A loop serine, contacted by both antibody chains, marks this site on a DUF4440 domain-containing protein. The binder is an antibody Fv.

Target: MEPSLDTAPGLLSVLEELRRREPIFHRPEFGTRREDFERMTTEDFWETGASGQRYSRSYVLGVLDARHGHIGEDFWQTRDFRCQEIAPDNYLLTYTLVQSNRTTRRATLWRRTPDGWKIVYHQGTIVAEGR

Starting binder: VH: QVQLVQSGAEVKKPGSSVKVSCKASGYTFTSYTISWVRQAPGQGLEYLGIINPKYGVTNYNEKFKGRVTITADKSTSTAYMELSSLRSEDTAVYYCARDRLNTVDNDDDDDVWGQGTMVTVSS VL: DVVMTQSPLSLPVTLGQPASISCRSSQSLVQYDDGRSLYWFQQRPGQSPRRLIYKTSNRASGVPDRFSGSGSGTDFTLKISRVEAEDVGVYYCMQSSPNISTFGQGTKLEIK

Backbone model:
Amino acid sequence: MEPSLDTAPGLLSVLEELRRREPIFHRPEFGTRREDFERMTTEDFWETGASGQRYSRSYVLGVLDARHGHIGEDFWQTRDFRCQEIAPDNYLLTYTLVQSNRTTRRATLWRRTPDGWKIVYHQGTIVAEGR
Amino acid sequence: QVQLVQSGAEVKKPGSSVKVSCKASGYTFTSYTISWVRQAPGQGLEYLGIINPKYGVTNYNEKFKGRVTITADKSTSTAYMELSSLRSEDTAVYYCARDRLNTVDNDDDDDVWGQGTMVTVSS
Amino acid sequence: DVVMTQSPLSLPVTLGQPASISCRSSQSLVQYDDGRSLYWFQQRPGQSPRRLIYKTSNRASGVPDRFSGSGSGTDFTLKISRVEAEDVGVYYCMQSSPNISTFGQGTKLEIK
């Protein structure tokens, strides 16, 4: 049984702001350097990758830094966005990410701060296709 | 039986295009990727690109500078690779291969390769 | 793109002796959300390639246990503990990611 994925009308402007920032770390217009990734994450940020592996902030920043701006050259599609306000200035954004070799469901916890949008948590889940 | 059956050998002139087909059978076409790989005579394997046939999302090797197009027809379970502006160095055997889309850990499905299609580009 | 570099490119081996093939990537294949993986393929003379090893060290179905893979980061190794006549062919490492895969140059294994 499939969920309803509606975003409340009062959140449509927030949805548009956040959609432009997804997939996280793959939007070069928001920066491609370590300092940019530091700015867009909270100090306690972490994530669960689509495989189930957990990554600390320092690990993620190290991986992204080692890639030296080779960000954003791939083709993907995003769809099925839904935005919920779970606390003041804290939003849960969910969506589907389609890549050439896999489809994943994504959840990002975003926080609006005086210094801009920051990622608090991100999680990917592989969509299992039938055998 | 899982199979990928490719179209037959082609002889082409420089500057023309070739479109190789890859007919899949024995499995759910949209649950697997299709990749295209070529091998020039006496040379190594070279990856051309990949398609997610459920949604049509592709990625290509930059070396081919937009000369390659990979498509999939879900209704016939057939993938295609088209290479344009052919040069003599494009002479190669072209393979299609599948792998499982959206793999979870410990999935042991084997890769399946087509038989290869020889494309000869000569004046 | 990620460049994969194999060494050696030609590997003559005496039957029954071990063989080792090195593969180095230009970018770390350290586990992250992009699902980067290291594979090994074998291509026997006149045949299509076949997968030997997936995810660095897991043997594909039907691959003899004399084949083993190891490594991490940027450095990977395929070993054959005792080379048999049927092992003649070309061996390729390949990195796989959500975007695009790339092969090494290949290592031709021959019997001395």

All structures and binding effects here come from computational prediction, not laboratory measurement. Numbering is sequential along each chain, and binder residues are labelled heavy or light. Each mutant is made from and compared with the baseline, the best design so far.

## Mutant 1

Problem: Light Arg36 rests against the like-charged target Arg67. What is the expected outcome of light R36P?

Solution: Probably unchanged binding, so the baseline stays. Proline makes no lasting contact, and light Asp34 shifts its salt bridge from target Arg67 to Arg102. Relieved repulsion may offset lost packing.

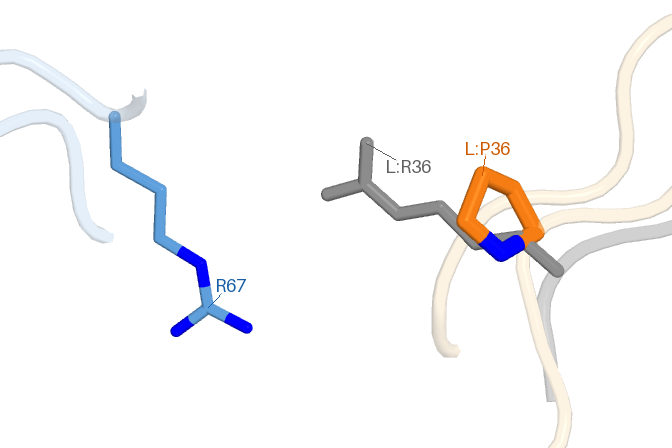
Light R36P beside target Arg67, with the old side chain gray, the new orange and target residues blue. Here and below, any dashes link polar atoms that lie close in one sampled model; the text follows the consensus of the predictions, so the two can differ.

## Mutant 2

Problem: Light Gln31 and Pro98 hydrogen-bond through their backbones to target Tyr59 and Ser100 respectively, and the proline touches target Gln99. Do light Q31Y and P98E improve the binder?

Solution: It appears not; predicted binding is similar, and neither is kept. Tyrosine retains the backbone bond. Glutamate bonds to target His26 instead, perhaps compensating as heavy Asn59 loses target Phe75 and Ser100.

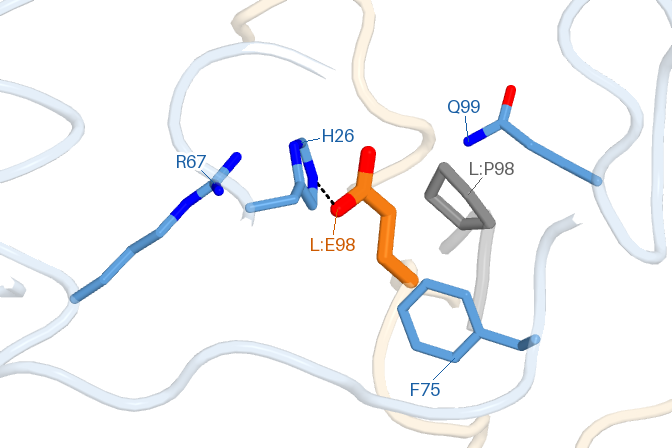
Light P98E, with the old binder overlaid on the new pose, near target His26, Arg67, Phe75 and Gln99.

## Mutant 3

Problem: Heavy Ile50 grazes target Ser100 and Asn101, while light Gln31 bonds to target Tyr59. Do heavy I50M and light Q31L favour or disfavour binding?

Solution: They disfavour predicted binding and are dropped. Leucine keeps the backbone bond and methionine packs against both loop residues, but heavy Asn59 and light Pro98 each lose a hydrogen bond. Crowding is plausible, though neither swap is isolated.

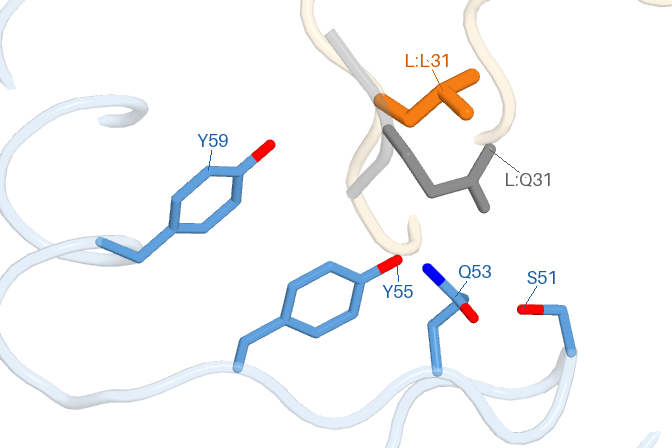
Light Q31L near target Ser51, Gln53, Tyr55 and Tyr59.

## Mutant 4

Problem: Heavy Asn102 bonds to the backbone of target Thr103 and Val127 and packs nearby; heavy Thr103 brushes target Ile126. What is expected of heavy N102Y with T103V?

Solution: Probably unchanged binding, so neither is kept. Valine still brushes target Ile126. Tyrosine retains packing against target Arg102 and Ile126, and its backbone bond to target Asn101 may replace those lost.

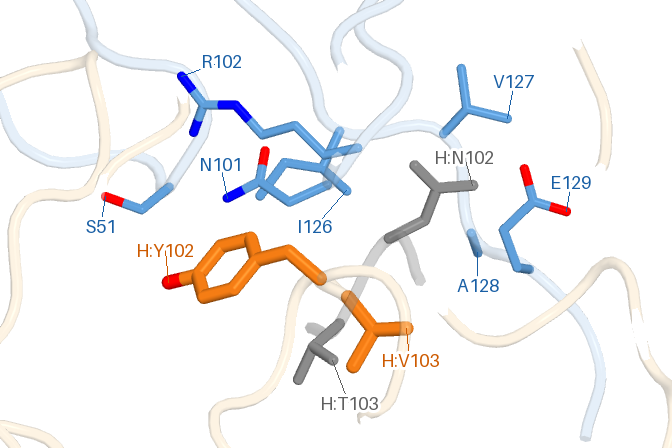
Heavy N102Y and T103V near target Asn101, Arg102, Ile126 and Val127.

## Mutant 5

Problem: Heavy Asn52 hydrogen-bonds to the backbone of target Gln99 and Ser100. Does heavy N52T improve the binder?

Solution: It appears not; predicted binding worsens greatly, and the swap is discarded. No reliable pose emerges. Shorter, branched threonine probably cannot reach the backbone as the amide does.

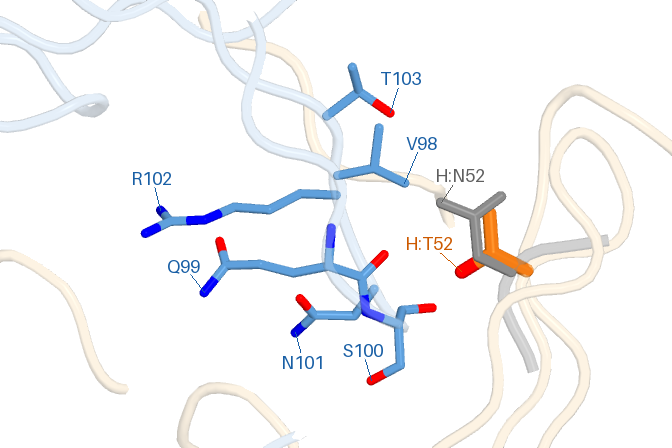
Heavy N52T overlaid on the baseline pose, along target Val98 to Thr103.

## Mutant 6

Problem: Light Val30 skims target Tyr59, and light Asn99 lies against target Asp74. Do light V30L and N99G favour or disfavour binding?

Solution: They favour predicted binding, and both enter the baseline. Leucine reaches target Val63, while glycine only grazes target Asp74 and Ser100. Added hydrophobic contact with the helix may help, but the swaps' contributions cannot be separated.

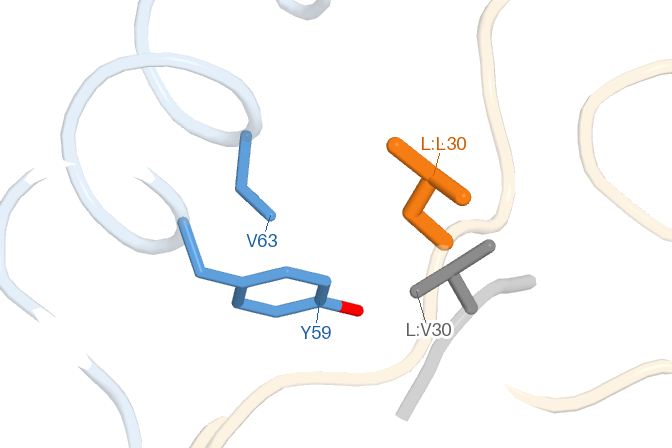
Light V30L beside target Tyr59 and Val63.

## Mutant 7

Problem: Heavy Tyr55 lies across target Arg79 and Val98. What is the expected outcome of heavy Y55K?

Solution: Probably much weaker binding, so tyrosine stays. The complex cannot be placed confidently. Lysine likely sacrifices the ring's broad packing while bringing positive charge near an arginine.

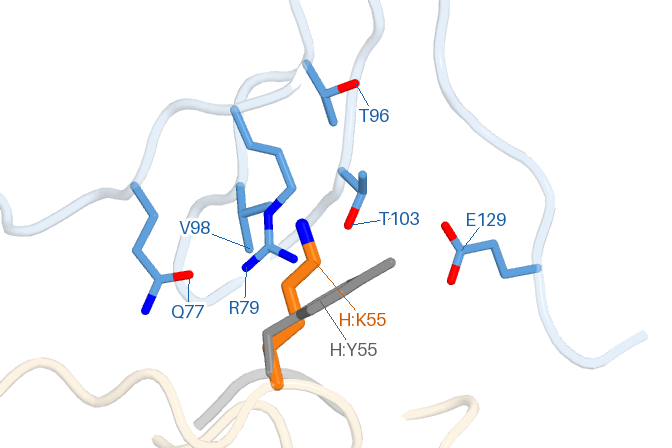
Heavy Y55K overlaid on the baseline pose, near target Gln77, Arg79 and Val98.

## Mutant 8

Problem: Heavy Ile50 now packs against target Ser100. Is the binder improved by heavy I50T?

Solution: It appears not; modelled binding falls sharply, and isoleucine stays. The pose is uncertain, but smaller, polar threonine may leave the target loop poorly supported.

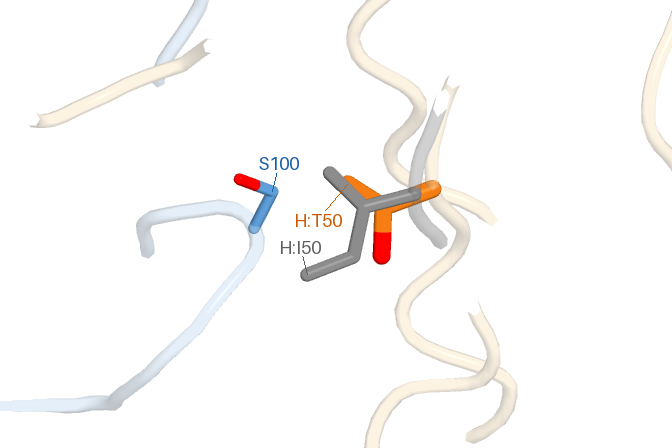
Heavy I50T overlaid on the baseline pose, beside target Ser100.

## Mutant 9

Problem: Light Arg36 contacts target Arg67, and light Ser97 just reaches target Asn101. Do light R36K and S97R favour or disfavour binding?

Solution: They disfavour computed binding and are dropped. Lysine has no steady partner, the new arginine forms a salt bridge with target Asp74, and heavy Asn102 gains hydrogen bonds. These contacts do not readily explain the decline.

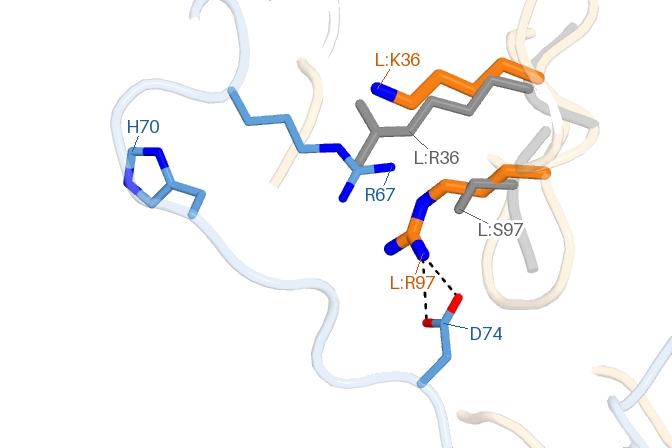
Light R36K and S97R near target Arg67, His70 and Asp74.

## Mutant 10

Problem: Heavy Thr103 makes glancing contact with target Ile126. What is expected of heavy T103D?

Solution: Probably greatly diminished binding, so the baseline stands. The pose shifts: heavy Val57 loses target Ser100, and heavy Asn59 loses target Asp74 and Phe75. Another negative charge may disturb the already aspartate-rich heavy CDR3 loop.

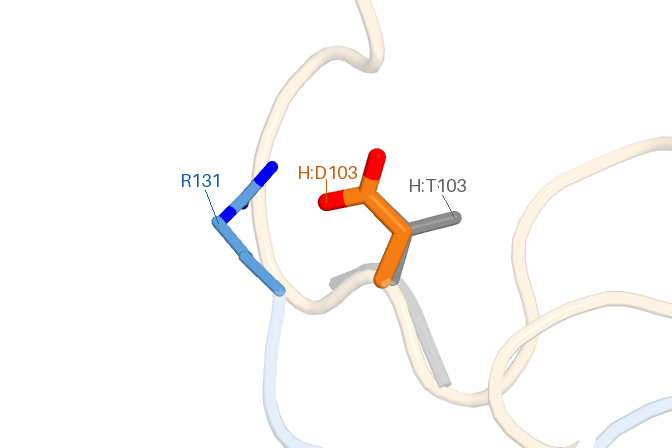
Heavy T103D near target Arg131.

## Mutant 11

Problem: Light Tyr32 hydrogen-bonds to target Glu47 and packs against target Tyr55, Val60 and Val63. Does light Y32I improve the binder?

Solution: It appears not; predicted binding holds level, and tyrosine stays. Isoleucine nestles against target Tyr59, Val60, Val63 and Leu64, while light Asp34 trades its salt bridge for bonds to the target backbone. Helix packing may compensate for the lost hydroxyl.

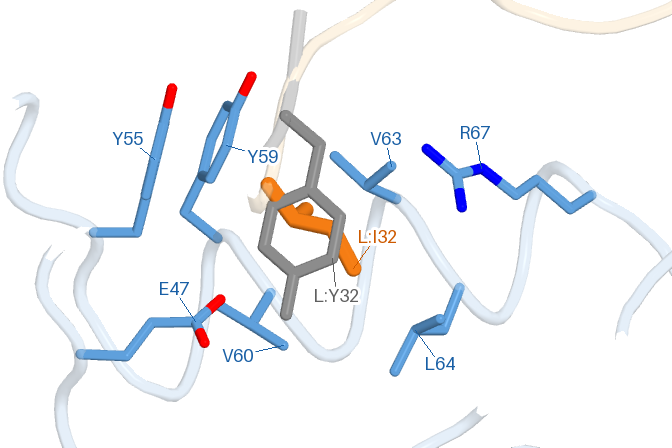
Light Y32I among target Glu47, Tyr55, Tyr59, Val60, Val63 and Leu64.

## Mutant 12

Problem: Heavy Lys54 forms a salt bridge with target Glu129. Does heavy K54H favour or disfavour binding?

Solution: It strongly disfavours predicted binding and is rejected. No dependable pose results. Histidine, shorter and mostly neutral, probably cannot supply the same attraction.

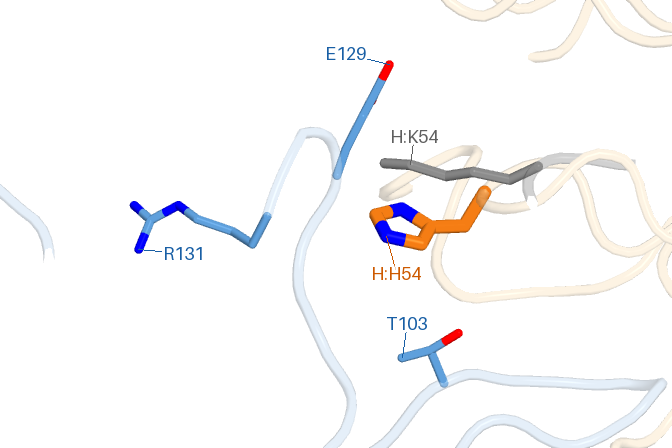
Heavy K54H near target Thr103, Glu129 and Arg131.

## Mutant 13

Problem: Heavy Thr103 lightly touches target Ile126. What is the expected outcome of heavy T103K?

Solution: Probably improved binding, and lysine joins the baseline. It only grazes target Ile126 and Arg131, but heavy Asn102 gains a backbone bond to target Asn101 and heavy Asp107 a salt bridge to target Arg131, while heavy Ser31 loses a bond. Since valine changes little in a double mutant and aspartate does badly, positive charge may steady this acidic binder loop.

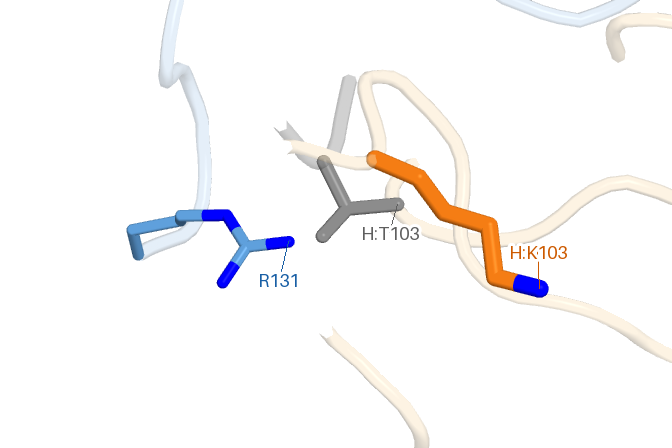
Heavy T103K near target Arg131.

## Mutant 14

Problem: Heavy Thr58 scarcely meets target Phe75. Is the binder improved by heavy T58A?

Solution: It appears not; computed binding is about the same, and threonine stays. Alanine is equally peripheral, although heavy Asn59 gains packing against target Phe75. The threonine side chain probably contributes little.

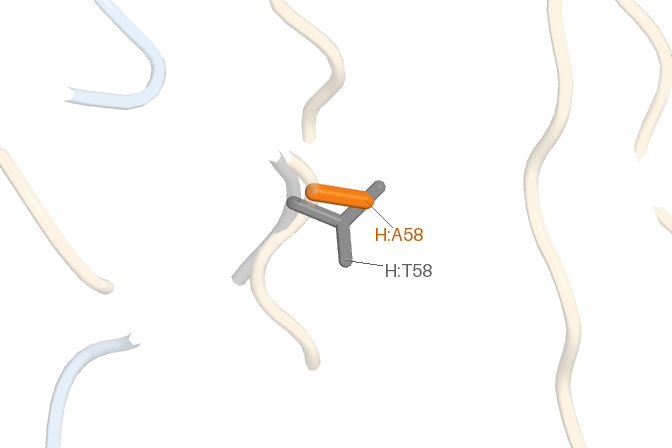
Heavy T58A, with no target residue close enough to draw.

## Mutant 15

Problem: Heavy Asn52 bonds to the backbone of target Gln99, and heavy Val57 contacts target Gln77, Val98, Gln99 and Ser100. Do heavy N52Y and V57T favour or disfavour binding?

Solution: They strongly disfavour modelled binding, and neither is kept. No trustworthy pose emerges. Losing the amide would fit the heavy N52T result, but added polarity at heavy position 57 could also hurt.

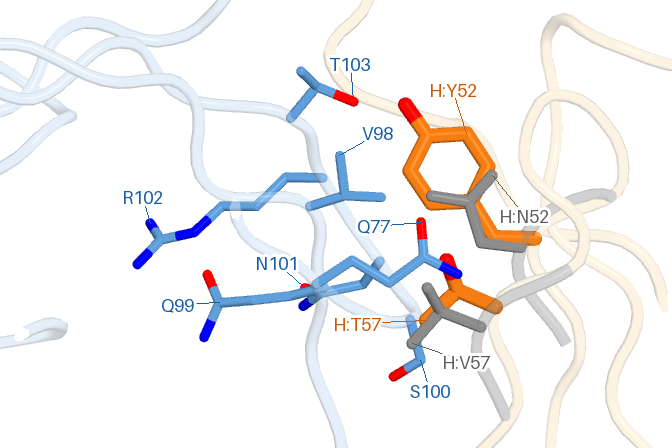
Heavy N52Y and V57T overlaid on the baseline pose, near target Gln77 and Val98 to Thr103.

## Mutant 16

Problem: Heavy Thr33 rests against target Asn101. What is expected of heavy T33S?

Solution: Probably improved binding, and serine is kept. It hydrogen-bonds to the backbone of target Ser100, as heavy Asn52 now does too. Heavy Ile50 gains packing against target Asn101, though heavy Asn102 loses hydrogen bonds. Removing a methyl group may let the target loop settle closer.

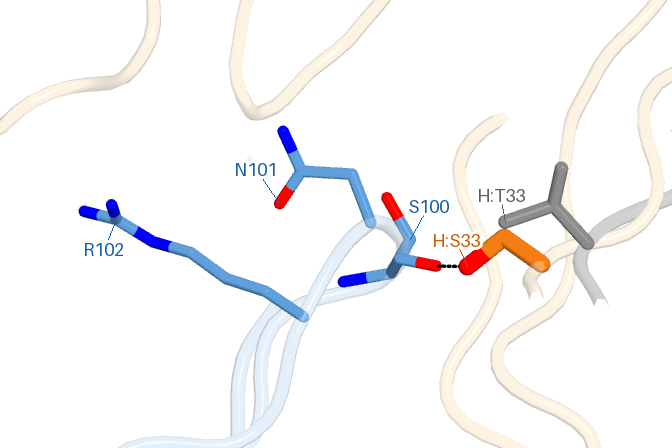
Heavy T33S beside target Ser100, Asn101 and Arg102.

## What the target wants

The best design carries light V30L and N99G with heavy T103K and T33S, and is predicted to bind far better than the start.

Final binder: VH: QVQLVQSGAEVKKPGSSVKVSCKASGYTFTSYSISWVRQAPGQGLEYLGIINPKYGVTNYNEKFKGRVTITADKSTSTAYMELSSLRSEDTAVYYCARDRLNKVDNDDDDDVWGQGTMVTVSS VL: DVVMTQSPLSLPVTLGQPASISCRSSQSLLQYDDGRSLYWFQQRPGQSPRRLIYKTSNRASGVPDRFSGSGSGTDFTLKISRVEAEDVGVYYCMQSSPGISTFGQGTKLEIK

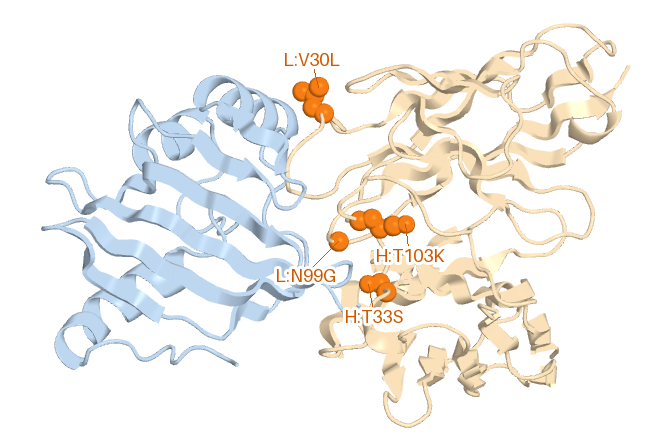
The final complex, with the target pale blue, the binder pale orange and changed side chains as orange spheres.

The predictions favour a close fit around target Val98 to Asn101. The heavy chain supplies it with a small hydroxyl side chain at 33, hydrogen-bonding amides at 52 and 59, aliphatic residues at 50 and 57, and an aromatic ring at 55. Lysine is preferred at heavy 54 and 103, although neither holds a steady target contact in the final model.

On the light chain, the predictions favour hydrophobic residues at 30 and 32 against the helix around target Val63, with leucine at 30 accompanied by glycine at 99. Light Asp33 and Asp34 pair with target arginines, though neither is tested by a swap.

The predictions argue against threonine at heavy 50 or 52, histidine at heavy 54, lysine at heavy 55 and aspartate at heavy 103.